Engineer: This site on a Chloroflexota acyl-CoA thioesterase mixes oily side chains with charged ones. How does a binder cover the first without stranding the second away from water?

The target is: MPENQFKFYAPVKVRYNETDLQGHVNFIHYYAYFDVGLIEYMEEIRYGYETMLAEGADFLYAESHCEYKSSAKWPEVLRIYTRVAHMGRRSLRFGFKVRAESDQRLIAVGHIAAVTADKDTFEVRPIPERMRQAVERYEGA

The starting 74-residue minibinder is: MSKLSPFEFFLMELMMNKGGIALEYLKEHGGEMSKEEVKEAKDFMRKNRANMPRLTDEQYAELLAQLEKVEAAQ

Computed backbone of the complex, before any changes:
């Protein structure tokens, strides 16, 4: 999707130790970038991850996908565009788009399907009402 | 399920700072990892500790200990 559906991005600087022998970012580090985007997105919508934990909930990731369009390199700054693309009663789908800041090159597109769970027992539970309201307010639902 | 192997899924959970969930994943699925993947997972954790800032030192130690148990069972 175009950036028009994304209201938010988090910046991430590629670290040297995240690159392979050719100077390109190893695929697994894109999930660390998604985590940065997700955590900062939650602060942006005014329902921070610490608030979620204080309410006794956490994300359990059920499914993930990442399509690599081009490679990120050290020392690039990346923009991790992040949004909630879908929200059910007990689940959310986070959408991600990664662009290089310097030339806006599309690096990756992905998503993470999460369920909300009790942070201690991992039992699936409804999305905390405050989180739902914060997402709905921010995404315009 | 994602298209990630059990090894890759475990690494994903580490990079997303899900220490408790990753530990339970290892207990349930660690035996699906090869001997080489278990060694690589340990090396990955040591090399990337600084990139897992929300993993507590206790969770990190538990995860390494569980990987040692998985390795020993092979």
């Amino acid at each position: 999707m175009p950036e028009n559906q994304f209201k938010f991005y988090a910046p991430v600087k590629v670290r040297y130790n995240e690159t392979d022998l050719q100077g390109h970012v190893n695929f697994i580090h894109y999930y660390a970038y998604f985590d940065v985007g997700l955590i900062e997105y939650m602060e942006e919508i005014r329902y921070g991850y610490e608030t979620m934990l204080a309410e006794g909930a956490d994300f359990l990731y059920a499914e993930s996908h990442c399509e690599y369009k081009s490679s990120a390199k050290w020392p690039e700054v990346l923009r991790i565009y992040t949004r909630v693309a879908h929200m059910g009663r007990r689940s959310l789908r986070f959408g991600f788009k990664v662009r290089a800041e310097s030339d806006q090159r599309l690096i990756a597109v992905g998503h993470i399907a999460a369920v909300t769970a009790d942070k201690d027992t991992f039992e699936v539970r409804p999305i905390p009402e405050r989180m739902r309201q914060a997402v709905e307010r921010y995404e315009g639902a | 399920m994602s298209k990630l192997s059990p090894f890759e899924f475990f690494l994903m959970e580490l990079m997303m700072n899900k220490g408790g969930i990753a530990l339970e994943y290892l207990k349930e699925h660690g035996g699906e990892m090869s001997k080489e993947e278990v060694k690589e997972a340990k090396d990955f954790m040591r090399k990337n500790r600084a990139n897992m800032p929300r993993l507590t030192d206790e969770q990190y130690a538990e995860l390494l200990a569980q990987l040692e148990k998985v390795e020993a069972a092979q």

Analyst: We can compare each mutant with the running best, initially that starting design. Edits always refer to binder residues. All structures and binding effects here are computed predictions, not laboratory measurements.

Engineer: Binder Ser2 grazes target Ala62, while binder Lys18 hydrogen-bonds to target Tyr49, pairs with Asp58 and rests against Tyr61. Does Ser2Gln/Lys18Ile reduce affinity?

Analyst: Yes, predicted affinity decreases, and no reliable binding pose emerges. Isoleucine cannot make lysine's polar contacts, a plausible cause, though the edits aren't separated.

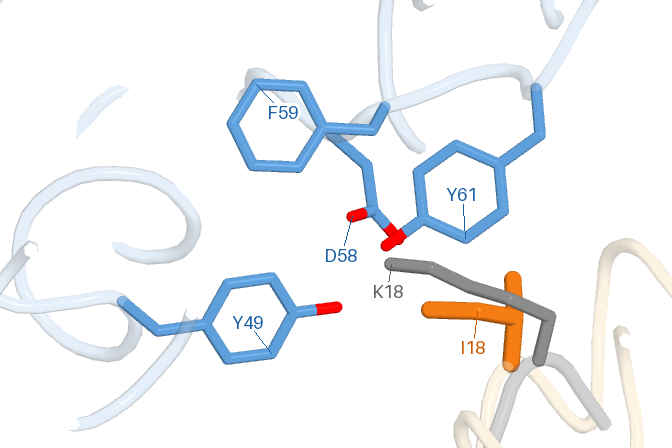
Lys18Ile beside target Tyr49, Asp58 and Tyr61, with the old side chain gray, the new one orange and target residues blue. Each close-up shows one of several predicted models, with close polar atoms joined by dashes; the text goes by what most predictions agree on, which may be fewer bonds.

Engineer: Binder Met16, in the first helix, nestles among target Tyr31, Phe34, Asp35, Tyr61 and Ile112. After Met16Phe, is binding more or less avid?

Analyst: Less avid, the prediction suggests, and the binder's placement becomes uncertain. A rigid ring may not fit where flexible methionine does.

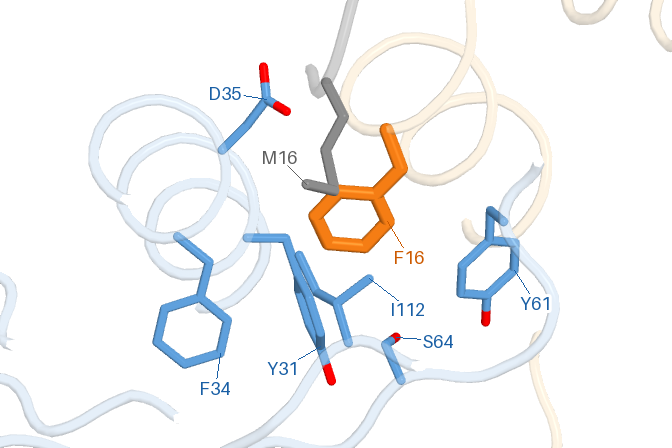
Met16Phe among target Tyr31, Phe34, Tyr61 and Ile112.

Engineer: Binder Glu13, in the same helix, has no consistent target contact. Would I regret ordering Glu13Leu?

Analyst: No, predicted binding improves greatly, making this the running best. Leucine only brushes target Tyr61, while binder Met15 loses target His29 and binder Arg54 loses target Tyr49. Those contacts don't explain the gain, but removing a charge near an aromatic surface may help.

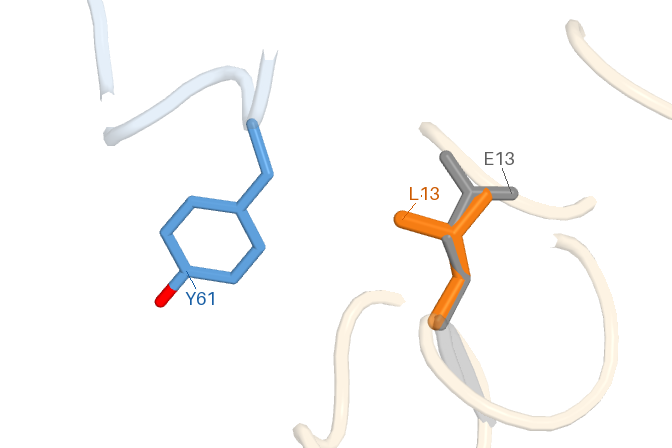
Glu13Leu beside target Tyr61.

Engineer: Arg54, in a binder loop, forms a salt bridge with target Asp35 and leans on Ile39. After Arg54Lys, how well does it bind?

Analyst: Less well, by prediction. Lysine finds no stable partner, although binder Met12 gains contact with target Tyr61. Positive charge alone seems insufficient.

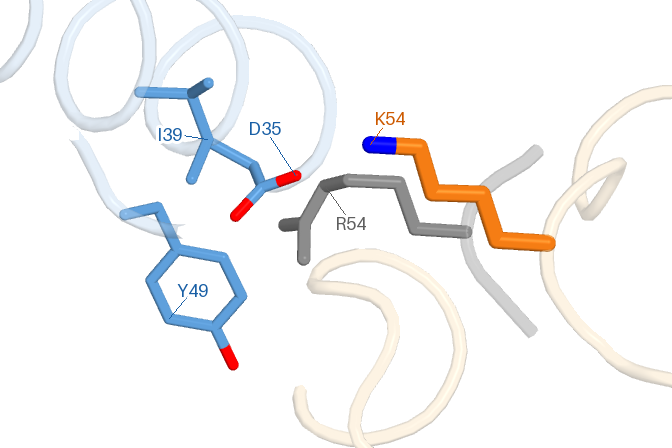
Arg54Lys near target Asp35, Ile39 and Tyr49.

Engineer: The binder's first-helix Glu8 lies against target Phe27, and its loop residue Asn17 hydrogen-bonds to target Asp35. Would Glu8Leu/Asn17Thr leave binding unaffected?

Analyst: No, modelled binding drops sharply, with no dependable pose. Threonine may be too short to reach the aspartate, but either edit could be responsible.

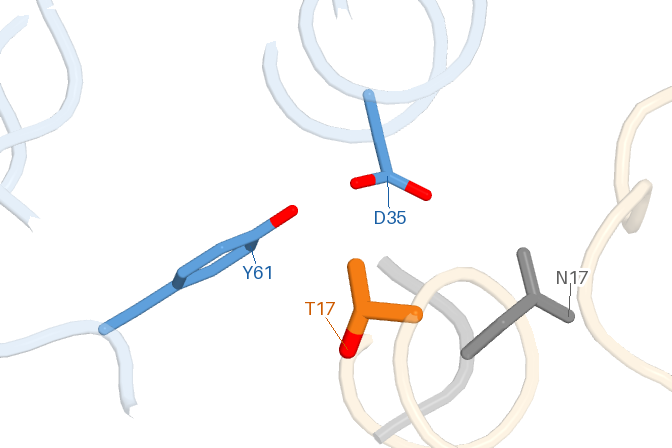
Asn17Thr near target Asp35 and Tyr61.

Engineer: Back to binder Arg54 and its contacts with target Asp35 and Ile39. Does Arg54Asn reduce affinity?

Analyst: Yes, predicted affinity falls steeply. Asparagine holds no lasting contact. Taken with the lysine mutant, this suggests that arginine's reach and broad charged tip both matter.

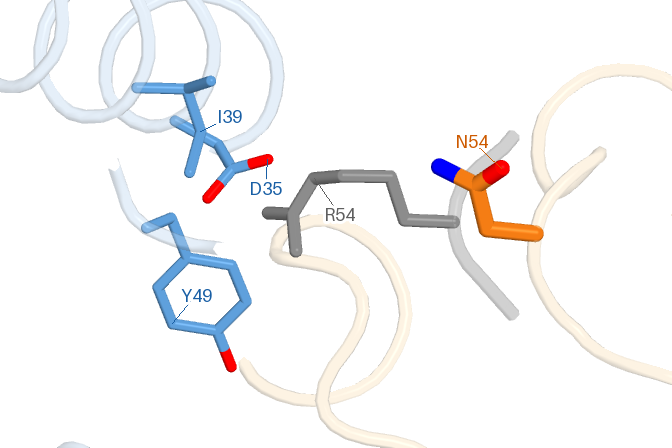
Arg54Asn near target Asp35, Ile39 and Tyr49.

Engineer: Binder Lys18 reaches from its loop to target Tyr49, Asp58 and Tyr61. Is binding more or less avid after Lys18Arg?

Analyst: Less avid, as modelled. Yet arginine keeps those contacts and adds a hydrogen bond to the backbone of target Phe59, while binder Met15 regains target His29. The contacts leave this loss unexplained.

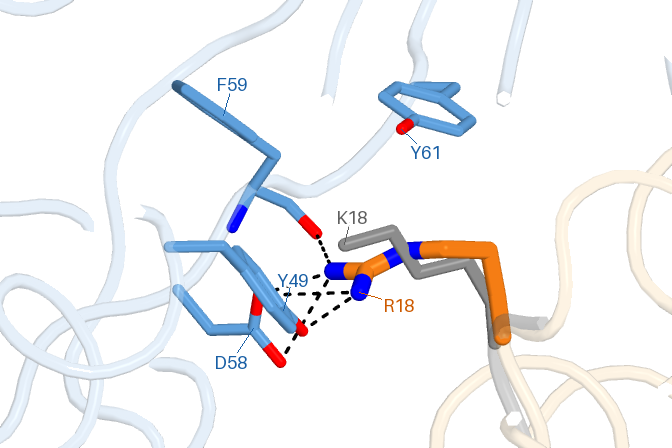
Lys18Arg with target Tyr49, Asp58, Phe59 and Tyr61.

Engineer: Binder Met16 occupies the pocket that includes target Phe34. How well does Met16Leu bind?

Analyst: It is predicted to bind far less well. Leucine touches the rest of the pocket but misses that phenylalanine. Binder Leu4 also loses target Tyr31, and binder Glu24 loses target Phe122. A shorter, branched chain probably cannot reach as deeply.

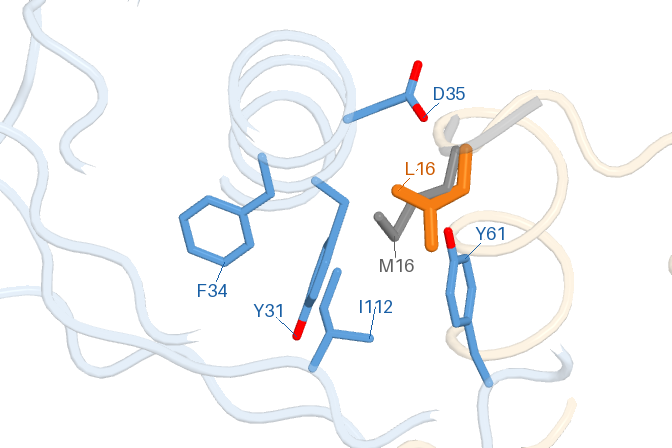
Met16Leu among target Tyr31, Phe34, Asp35, Tyr61 and Ile112.

Engineer: Next to that pocket-filling methionine, binder Met15 rests on target Tyr31 and Ala32. Is it true that Met15Tyr/Met16Tyr leaves binding unaffected?

Analyst: No, computed binding drops heavily, and the complex has no trustworthy arrangement. Crowding in the pocket would fit the Met16Phe result, though either tyrosine could contribute.

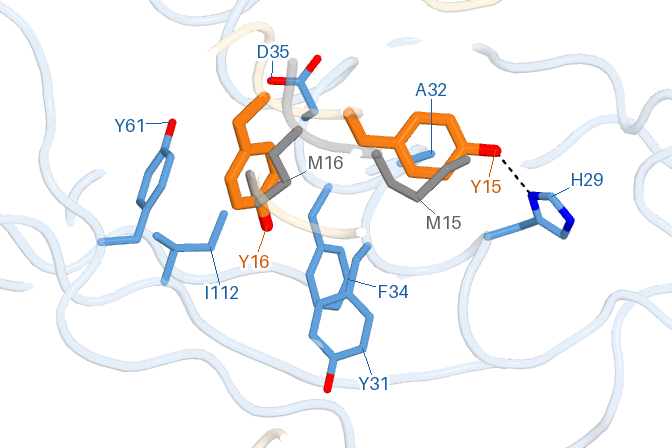
Met15Tyr/Met16Tyr near target Tyr31, Ala32, Phe34 and Tyr61.

Engineer: Binder Met12, a helical turn earlier, also touches target Tyr31. Does Met12Gln reduce affinity?

Analyst: Yes, expected affinity decreases. Glutamine keeps that contact and hydrogen-bonds to target Ser64, and binder Met15 picks up target His29. The new bond may not repay the cost of taking an amide out of water.

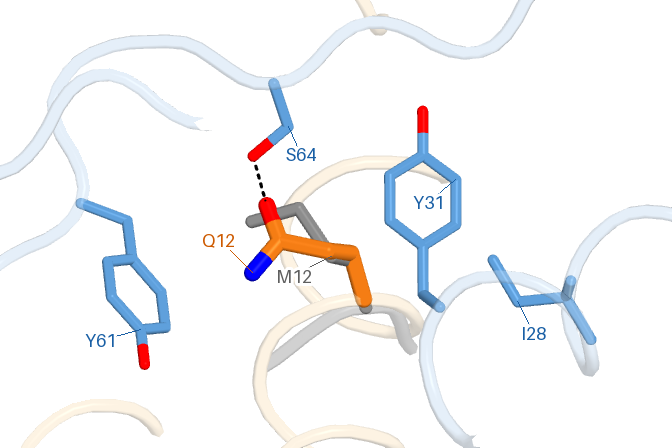
Met12Gln near target Tyr31 and Ser64.

Engineer: Glu24, in the binder's second helix, lies against Phe122 in a target loop. Does Glu24Phe bind more or less avidly?

Analyst: Apparently neither; predicted binding is about level, so the edit isn't kept. The ring touches the same residue, suggesting that this contact gains little from an aromatic partner.

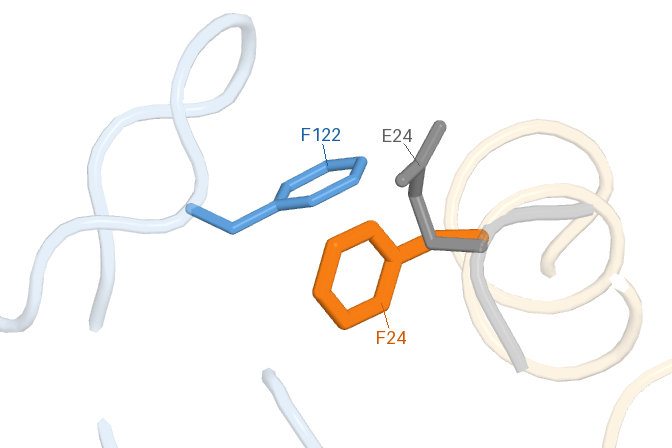
Glu24Phe beside target Phe122.

Engineer: Nearby, binder Ile21 contacts target Leu60 and Phe122. Is Ile21Ala an order I'd regret?

Analyst: No, it improves predicted binding and joins Glu13Leu in the running best. Alanine only skims those residues, but binder Phe9 now meets target Ala62, binder Met15 meets target His29, and binder Lys18 hydrogen-bonds to the backbone of target Phe59. Less bulk may let the binder settle closer.

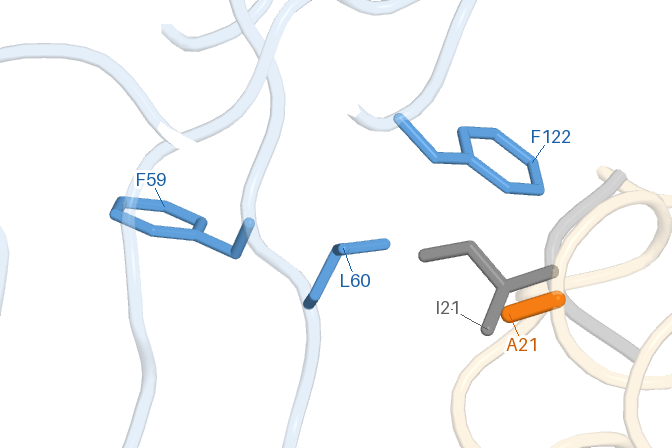
Ile21Ala near target Phe59, Leu60 and Phe122.

Engineer: So binder Met15 now touches target His29, Tyr31 and Ala32. After Met15Ile, how well does it bind?

Analyst: About as well as before, by prediction, so methionine stays. Isoleucine retains target Tyr31 and Ala32 but loses His29, a contact that seems dispensable.

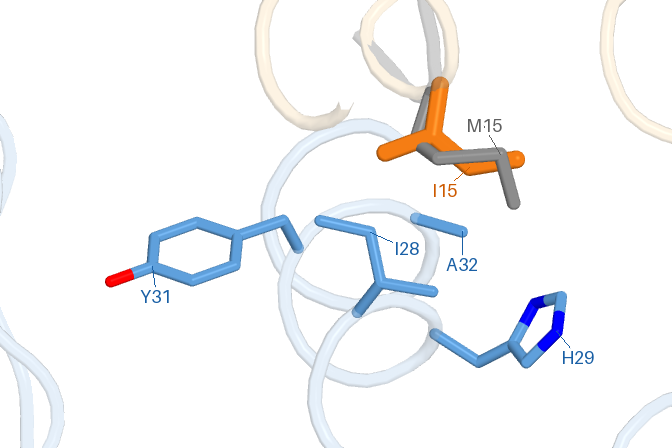
Met15Ile beside target His29, Tyr31 and Ala32.

Engineer: Asn51, in the binder's third helix, hydrogen-bonds to target Arg15. Would Asn51Tyr leave binding unaffected?

Analyst: Yes, modelled binding is essentially unaffected, and the running best stands. Tyrosine instead hydrogen-bonds to target Glu18 and lies against it and His29, while binder Met1 gains target His65. The exchange may simply break even.

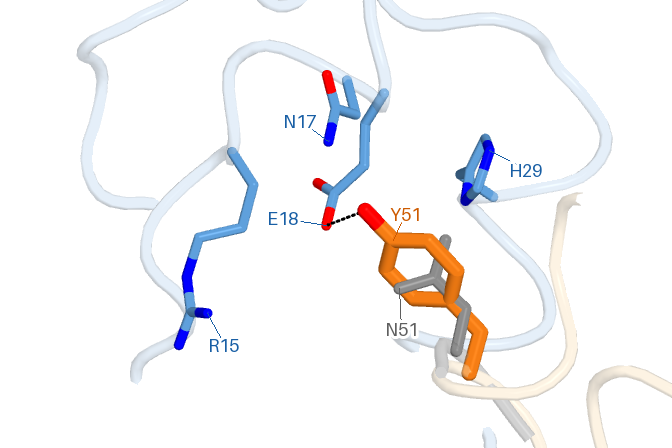
Asn51Tyr near target Arg15, Glu18 and His29.

Engineer: In the first helix, binder Phe9 covers target Ala62, and binder Met12 meets target Tyr31. Does Phe9Leu/Met12His reduce affinity?

Analyst: Yes, predicted affinity plunges, leaving no credible pose. As with Met12Gln, polarity may be unwelcome there, but losing the phenylalanine ring could also matter.

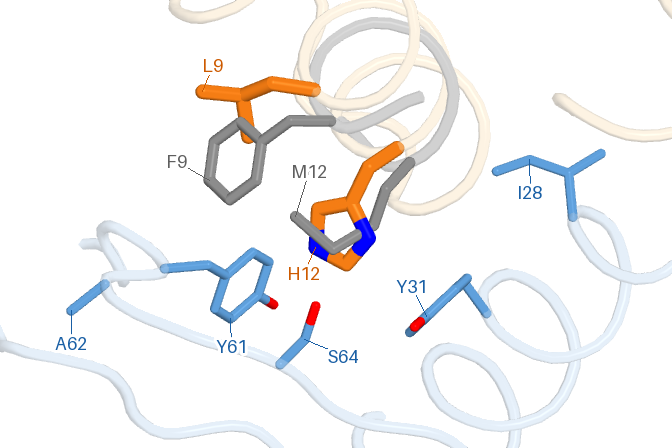
Phe9Leu/Met12His near target Tyr31, Tyr61 and Ala62.

Engineer: Gly20, in the binder's second helix, hardly reaches target Phe122. After Gly20Leu, is binding more or less avid?

Analyst: Neither; computed binding looks unchanged, and glycine stays. Leucine does settle against that ring, binder Met1 gains target His65, and binder Met15 trades target His29 for Ile28. Extra coverage of this loop seems to offer little.

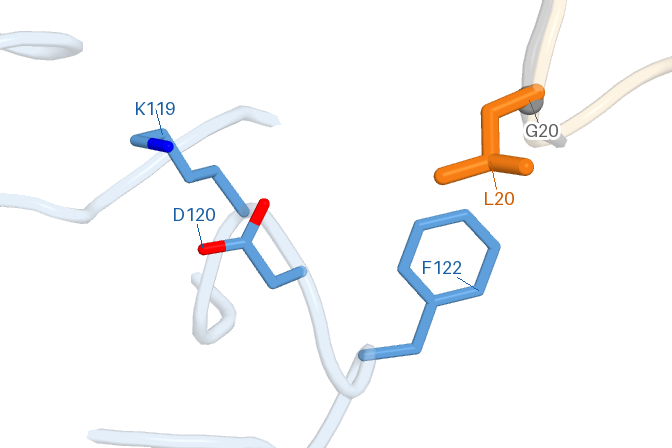
Gly20Leu near target Lys119, Asp120 and Phe122.

Engineer: Binder Glu24 still touches target Phe122, and binder Asn51 still bonds to target Arg15. Would I regret ordering Glu24Lys/Asn51Gly?

Analyst: No, predicted binding improves, and both edits enter the running best. Lysine keeps the ring contact, glycine has no regular partner, and binder Lys18 loses its backbone bond to target Phe59. The contacts don't account for the gain, and neither edit can be credited alone.

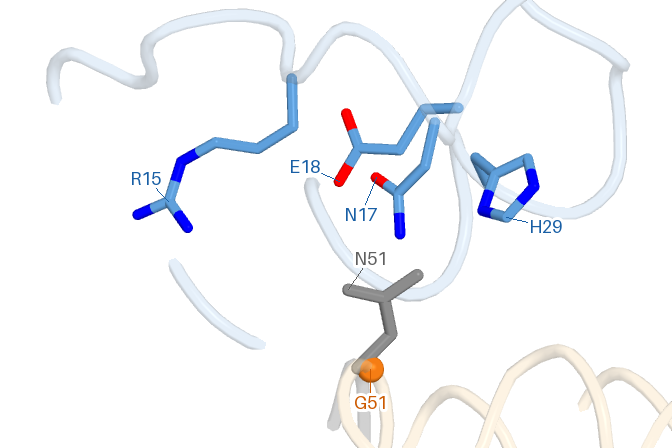
Asn51Gly near target Arg15, Glu18 and His29.

Engineer: Binder Met15 lies on target Tyr31 and Ala32, and binder Asn17 hydrogen-bonds to target Asp35. How well does Met15Trp/Asn17Gln bind?

Analyst: Far less well, according to the prediction. Tryptophan adds target Ile28 and His29, but glutamine only grazes the aspartate. Binder Leu4 gains target Tyr31, while binder Phe44 loses target Ile28. The missing hydrogen bond, tryptophan's bulk or both could be to blame.

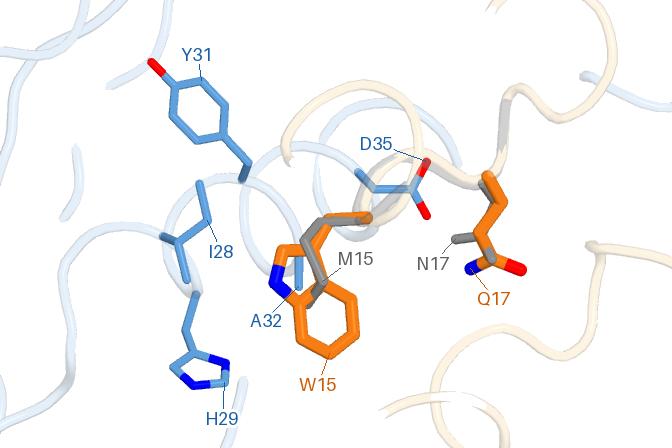
Met15Trp/Asn17Gln near target Ile28, His29, Tyr31, Ala32 and Asp35.

Engineer: Which design ranks highest overall?

Analyst: Glu13Leu/Ile21Ala/Glu24Lys/Asn51Gly, with a confidently modelled interface and far better predicted binding than the start.

Its sequence is: MSKLSPFEFFLMLLMMNKGGAALKYLKEHGGEMSKEEVKEAKDFMRKNRAGMPRLTDEQYAELLAQLEKVEAAQ

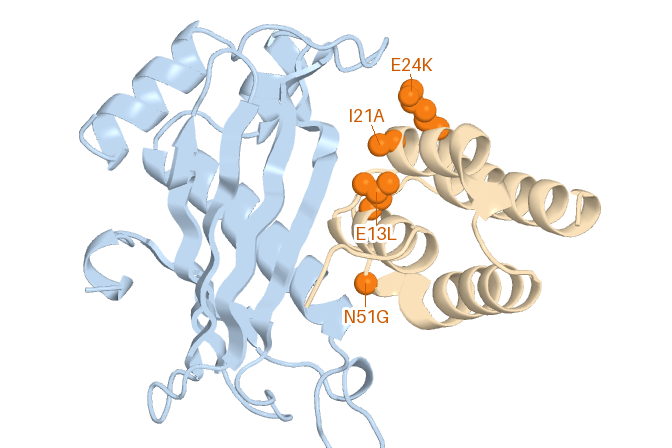
The final complex, with the target pale blue, the binder pale orange and side chains that differ from the start as orange spheres.

Engineer: What does this target want from a binder?

Analyst: The predictions favor a largely nonpolar first-helix face. Binder Met16 supplies a long, flexible chain that reaches target Phe34, supported by binder Met12 on target Tyr31 and binder Leu13 on target Tyr61. Binder position 15 accepts methionine or isoleucine.

They also favor specific partners for the target's acids: binder Lys18 for target Asp58, and binder Arg54 and probably Asn17 for target Asp35. Small alanine suits binder position 21, and binder Lys24 and Gly51 are supported only as a pair.

On the binder, the predictions argue against rings or branching at 16, glutamate at 13, polar residues at 12, and even charge-preserving swaps at 18 and 54. Adding oily bulk against target Phe122 brings no predicted benefit.